# Fitting a nanobody to a helical face of a cell division inhibitor

A surface that mixes tryptophans and leucines with glutamates and amides poses a chemical problem: a binder must cover the greasy groups while giving their polar neighbours partners to replace water. Here that surface belonged to a cell division inhibitor from Cellvibrionaceae, and the binder was a nanobody. All structures and binding effects came from computer prediction, and none was measured.

Target sequence: MTNTVRIDEQPGGEPRYNSGVTELVLTSHSPEQAALLLPMLAYLSKTCHDRWITWIAPHNITRQSLESFGIDTRLIRLIHCHDQQNTLWITWEALAAGNSHTVIASPGKLNDKELKQLESAAAQGHCQGLLLRVR

Starting nanobody: QVQLVESGGGLVQPGGSLRLSCAASGITFSKNGVGWYRQAPGKQRELVARSFTEDFLQYADSVKGRFTISRDNDKSTVYLQMNSLKPEDTAVYYCNIFISHLDSGEYTDSWGQGTQVTVSS

Computed backbone of the complex, before any changes:
């Protein structure tokens, strides 16, 4: 199931493994991305220690900047893509692999069939997918 | 180390069919994104079809319903069945394999030499 959400649902208590893909629709500037995502990463870095948090093609985000925000990056991996065409494949692979708790990616505008494929990959990998889309 | 060899190109009349093959060596074929791109003279190379899995296929709008990508992992071969060919399909067709190594954050892109497809009466 694919949802479009402007605020994260229900943080709190013990982390739960969900599988699925959520689209976050952002305006086109970095402060909005930071204001939304960095607190979530800080929470996940303190509470989820069993699998990767994988961020594909992050914009203006470095490991150093995450650490300066107080985020434990030991289980955070940043995957930089030089070719936007490959971002969809890398996202699919990360979702399906089973070694990520959460995958954050910006694979561009996706049709319904592509979204369903990413949902299927997230279910296979028991992974939460967070797709960032800029209007 | 990875070598891709396309075959099956040629001259065909409008409405005709061709089947392109791409044989890969030096790689375990399964779990790789494979695809076909084409480049007409004076144009940029464009995606024709990609197969991420047997069930996750991507096609350019201009070829949907006419072209079918498939793969045979045992033979390390990817195919492009091209039906109802049009003059605008004339191009050099390239095979591509994309290999991702998530653990290291690396990936490689391998391309074949290309095979010419010409659709003309």
């Amino acid at each position: 199931m694919t949802n479009t959400v402007r605020i994260d649902e229900q943080p709190g208590g013990e982390p739960r493994y969900n599988s699925g893909v959520t689209e976050l629709v952002l305006t086109s500037h970095s402060p909005e991305q930071a204001a939304l995502l960095l607190p979530m990463l800080a929470y996940l870095s303190k509470t989820c220690h069993d699998r990767w948090i994988t961020w594909i093609a992050p914009h203006n985000i470095t490991r150093q900047s995450l650490e300066s925000f107080g985020i434990d990056t030991r289980l955070i991996r940043l995957i930089h893509c030089h070719d936007q065409q490959n971002t969809l494949w890398i996202t699919w692979e990360a979702l399906a692999a089973g070694n990520s708790h959460t995958v954050i990616a910006s694979p561009g505008k996706l049709n319904d069939k592509e979204l369903k494929q990413l949902e299927s990959a997230a279910a296979q990998g028991h992974c939460q997918g967070l797709l960032l889309r800029v209007r | 180390q990875v070598q891709l060899v396309e075959s099956g190109g040629g001259l065909v009349q409008p409405g005709g069919s061709l089947r392109l093959s791409c044989a890969a060596s030096g790689i375990t074929f399964s779990k790789n994104g494979v695809g076909w791109y084409r480049q007409a003279p004076g144009k940029q190379r464009e995606l024709v079809a990609r197969s991420f899995t047997e069930d996750f296929l991507q096609y350019a709008d201009s070829v949907k319903g006419r072209f079918t990508i498939s793969r045979d992992n045992d033979k390390s071969t990817v195919y492009l069945q091209m039906n109802s060919l049009k003059p605008e399909d004339t191009a050099v067709y390239y095979c591509n394999i994309f290999i991702s190594h998530l653990d290291s954050g690396e990936y490689t892109d391998s391309w074949g030499q290309g095979t010419q497809v010409t659709v003309s009466s």

Numbering runs sequentially along each chain, without an antibody numbering scheme. Mutations always refer to the nanobody, and each step was compared with the working design, the best found up to then.

Initially, the nanobody's CDR2 lay against target L88, W89 and W92, while CDR3 reached from target R77 to E93 and A94.

## The loops around target W89 and W92

Step 1, K31R in CDR1, was predicted to leave binding about the same. Lysine grazed target W89, and arginine also brushed E93 and Q124 without gripping either. The mutation was not kept.

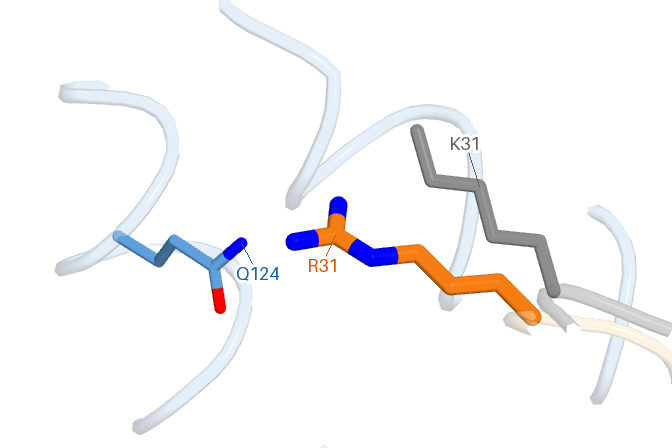
K31R near target Q124, with the old side chain gray, the new one orange and target residues blue, as in all close-ups. Dashes in these pictures mark polar contacts in a single prediction; only those that persist from model to model count as bonds in the text.

Step 2, F52V/F98N/D103N, was predicted to improve binding greatly. In CDR2, V52 kept the phenylalanine's contacts with target L88 and W89 and added W92. In CDR3, N98 retained W89 but released N86 and I90, while N103 lost the salt bridge to target R77. The nanobody shifted, and its K31 gained a backbone hydrogen bond to W89 and contact with W92. Removing bulky rings may have let it settle around the tryptophans, though no mutation was isolated. This became the working design.

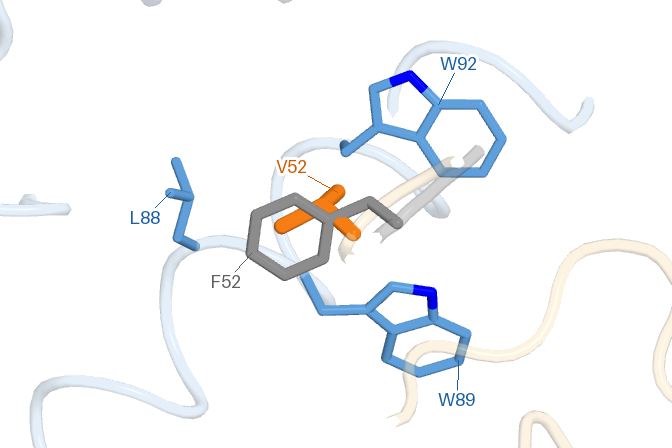
F52V beside target L88, W89 and W92.

Step 3 tried V52A/I99V/S104N, and the prediction was a large loss of binding. No reliable binding arrangement emerged. Since CDR3 residues I99 and S104 had made little or no contact, trimming V52 away from target L88, W89 and W92 was a plausible but unproven cause.

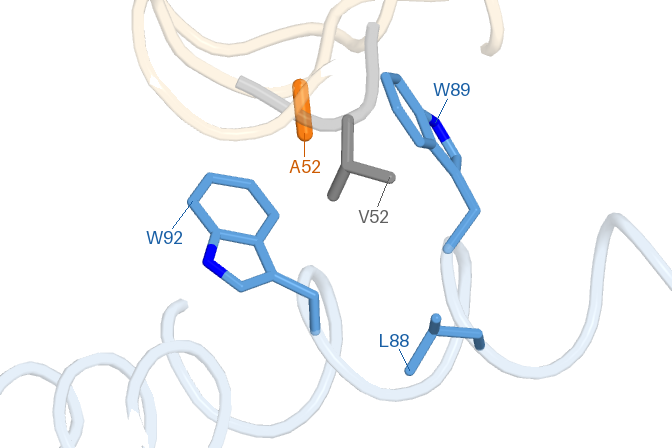
V52A with target L88, W89 and W92.

Step 4, N32L/G33M/Y107L, was predicted to impair binding severely, leaving the nanobody's position uncertain. CDR1 residues N32 and G33 had only skimmed target W89. Y107 in CDR3 had lain against target I79, W89, I90 and E93, hydrogen-bonding to the last. Leucine cannot make that bond, but the enlarged CDR1 residues could also have been responsible.

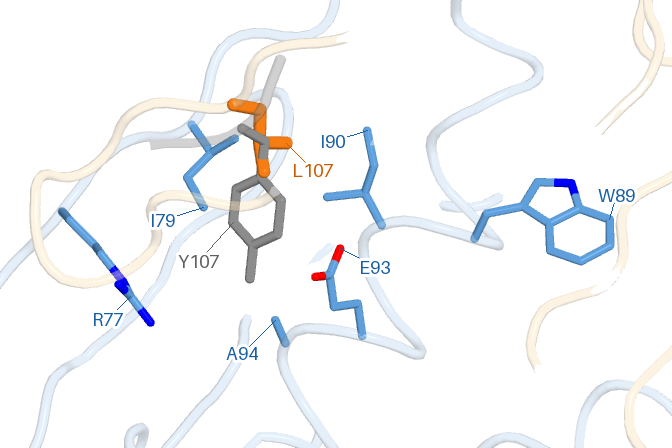
Y107L among target R77, I79, W89, I90, E93 and A94.

For step 5, V52F/N98F/I99V, predicted binding fell sharply. F52 lost target W92, F98 regained N86 and I90, and V99 no longer reached W89. The nanobody shifted, and its K31 let go of the tryptophans. This return toward the starting contacts, with N103 still present, suggested that positions 52 and 98 had driven the earlier gain, although I99V clouded the comparison.

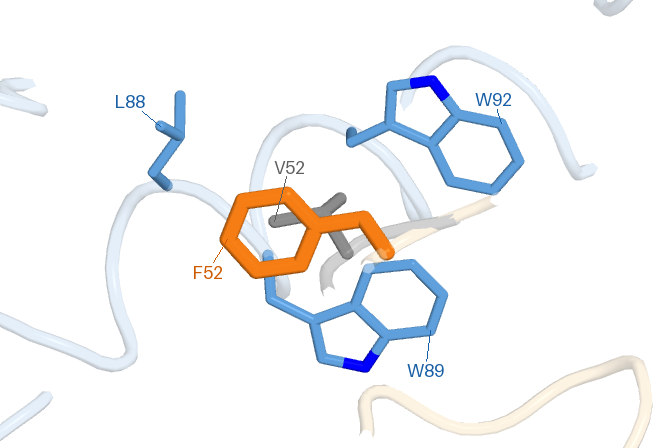
V52F against target L88, W89 and W92.

## CDR3 and its polar neighbours

Step 6, E106R, was predicted to improve binding and was carried forward. Neither side chain at this CDR3 position held a steady target contact. Elsewhere, the backbone of nanobody R45 gained a hydrogen bond to target Q84, and nanobody D109 gained one to H82. The charge reversal may have suited the target's nearby acidic residues, but no direct contact explained it.

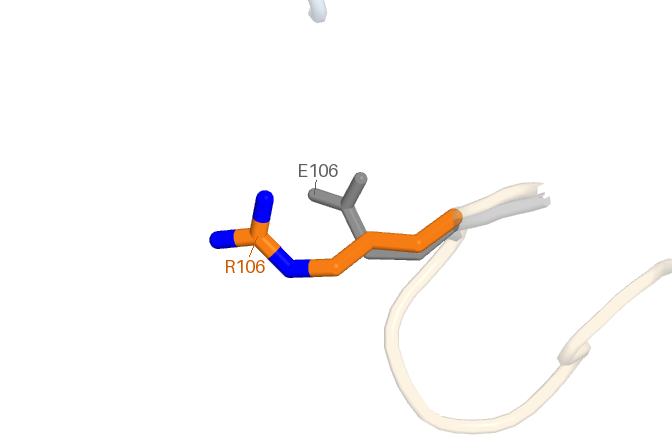
E106R, with no target residue close enough to draw.

Step 7 brought F56Y/Q58W/Y107Q and a large predicted impairment. The complex could no longer be modelled with confidence. In CDR2, F56 had nestled among target L88, W92, E114, Q117 and L118, and Q58 had hydrogen-bonded to E114. Adding a hydroxyl to the first, enlarging the second or removing the Y107 ring could each have disturbed the fit.

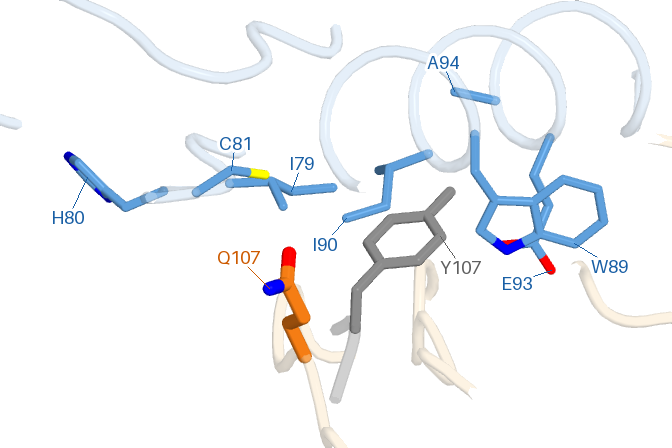
Y107Q near target I79, H80, C81, W89, I90, E93 and A94.

With R50Y/S100L/Y107D in step 8, binding was expected to be far weaker, and no dependable placement was found. R50 in CDR2 had hydrogen-bonded to target N86, while S100 and Y107 in CDR3 had both bonded to E93. Leucine offers no side-chain donor and aspartate would tend to repel E93, so that glutamate probably lost its partners.

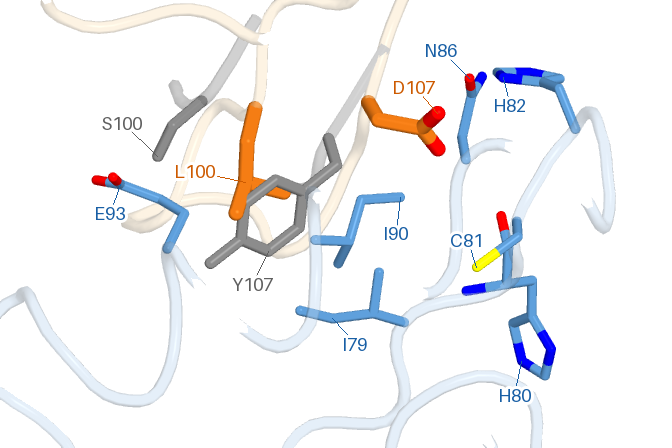
Y107D and S100L with target I79, H80, C81, H82, N86, I90 and E93.

## CDR1 and CDR2 along the target helices

Step 9, K31R/V52L/N98L, was predicted to impair binding. R31 kept lysine's contacts, reached target A97 and formed a salt bridge with E93. However, L52 lost target W92, and L98 stayed against N86 and W89 but gave up the hydrogen bond that N98 had by then formed to N86. Nanobody D55 also lost its backbone bond to target Q117. Together these losses apparently outweighed the new bridge.

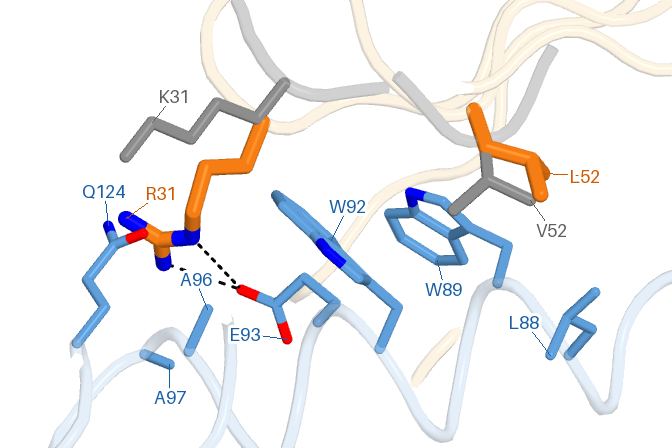
K31R and V52L with target L88, W89, W92, E93, A96, A97 and Q124.

Step 10, G33M alone, was predicted to impair binding greatly. Glycine had just brushed target W89, and methionine yielded no credible complex. There may be no room for a long side chain, or the loop may need glycine's flexibility. This mutation could by itself have accounted for step 4.

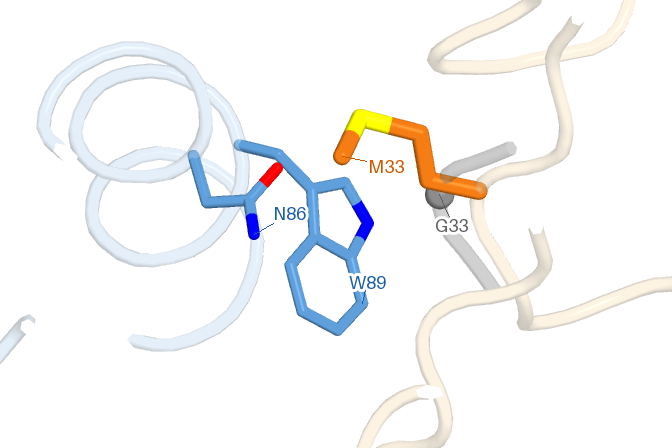
G33M near target N86 and W89.

In step 11, G33A/V52A/N98L weakened predicted binding. A33 rested against target W89 and bonded through its backbone to E93, but A52 lost L88 and L98 lost W89. The nanobody shifted, pulling its K31 off both tryptophans. Alanine at 33 or 52 thus still allowed a modelled complex, apparently with a poorer fit.

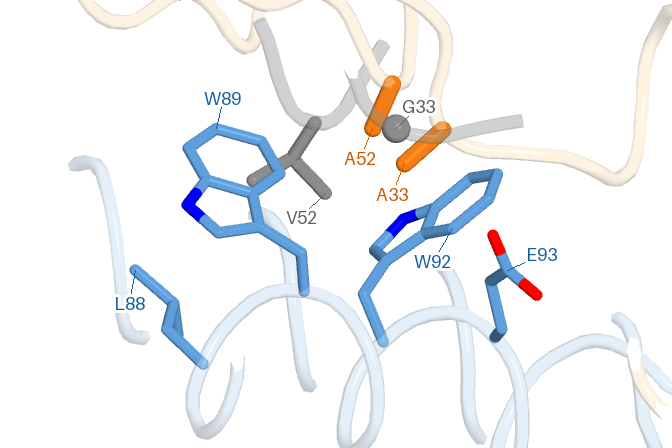
V52A and G33A with target L88, W89, W92 and E93.

Step 12, K31R/Q58R/N98L, was predicted to improve binding and became the working design. R31 again bridged to target E93, and L98 lay against N86 and W89. R58 stayed beside target L88, replaced glutamine's hydrogen bond to E114 with a salt bridge, and bonded to the K109 backbone. Framework residues Y37 and L47 gained contacts with target D83 and Q85, respectively. Step 9 had shared K31R and N98L, so the difference lay in keeping V52, adding R58, or both.

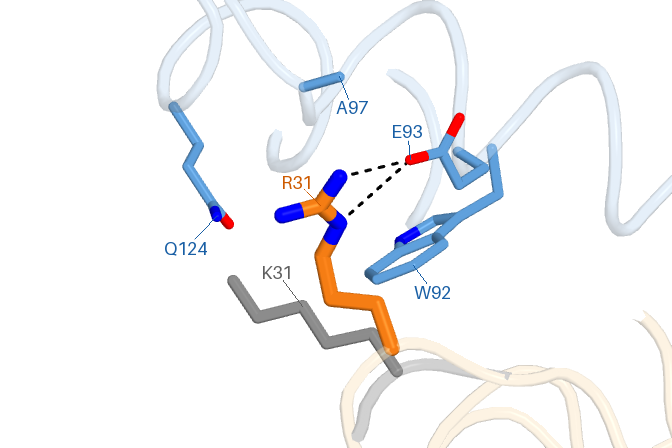
K31R beside target W92, E93, A97 and Q124.

Step 13, G33D/T53N/D109A, caused a steep drop in predicted binding, with no trustworthy arrangement. T53 in CDR2 had touched target W92, whereas D109 in CDR3 had only grazed N86. Aspartate at 33 may have crowded target W89 or repelled E93, though the mutations could not be separated.

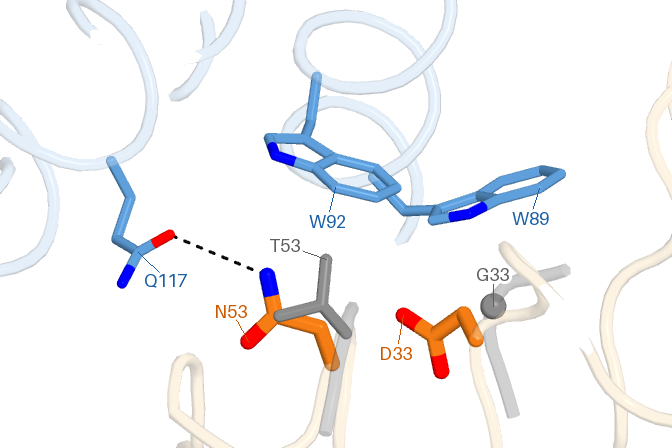
T53N and G33D with target W89, W92 and Q117.

## The margins of target W89

Step 14, G33L, was predicted to impair binding heavily. Like methionine, leucine replaced glycine's light touch on target W89 and left the complex undefined. A hydrophobic side chain beside a tryptophan can look attractive, but it needs space, which this position seemed to lack.

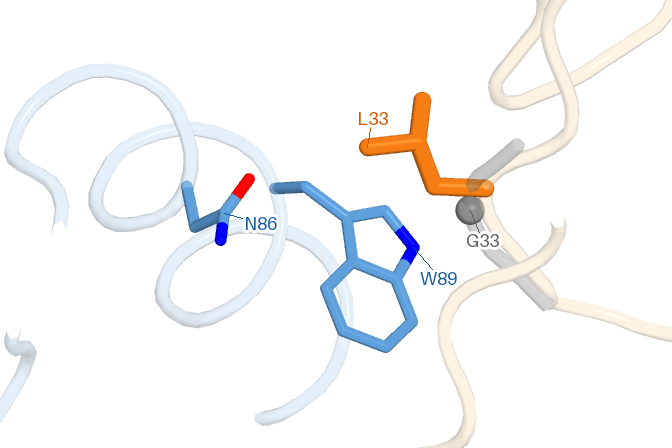
G33L near target N86 and W89.

Step 15, I99W in CDR3, made no appreciable difference to predicted binding and was not kept. Tryptophan, like isoleucine, only skimmed target W89. Nanobody L102 gained contact with target E93 and A94, while Y107 traded I79 and E93 for C81, changes that may have cancelled out.

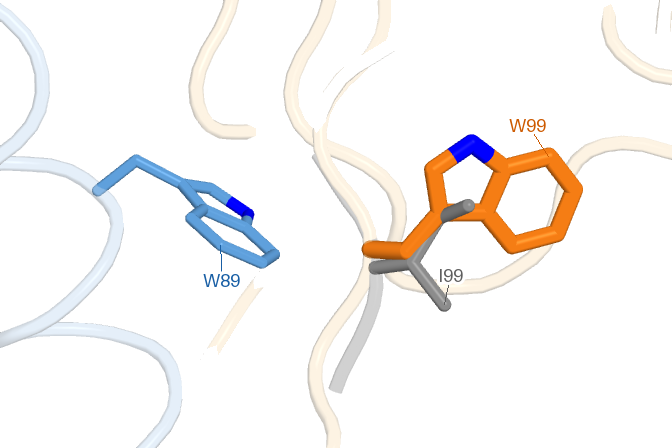
I99W beside target W89.

## The assembled interface

The best design came from step 12 and carried K31R/F52V/Q58R/F98L/D103N/E106R. It had a confidently modelled interface and was predicted to bind far better than the starting nanobody.

Final nanobody: QVQLVESGGGLVQPGGSLRLSCAASGITFSRNGVGWYRQAPGKQRELVARSVTEDFLRYADSVKGRFTISRDNDKSTVYLQMNSLKPEDTAVYYCNILISHLNSGRYTDSWGQGTQVTVSS

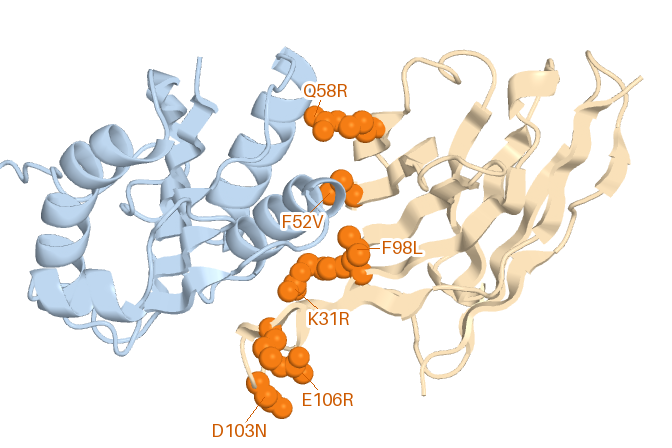
The final complex, with the target pale blue, the nanobody pale orange and side chains that differ from the start as orange spheres.

## What this target wants

The predictions favored close coverage of target L88, W89 and W92 by a compact valine at nanobody position 52, flanked by T53 and the F56 ring. Leucine or asparagine served at 98. Around this core, they favored partners for the target's glutamates: R31, S100 and Y107 for E93, and R58 for E114. Y107 also covered target I79 and I90, and R50 bonded to N86. Most of these preferences rested on combined mutations, whereas arginine at 106 helped on its own, despite lacking a steady contact.

The clearest thing to avoid was bulk at position 33, where the predictions favored glycine. They also disfavored combinations that restored phenylalanines at 52 and 98, otherwise resized V52, or replaced Y107.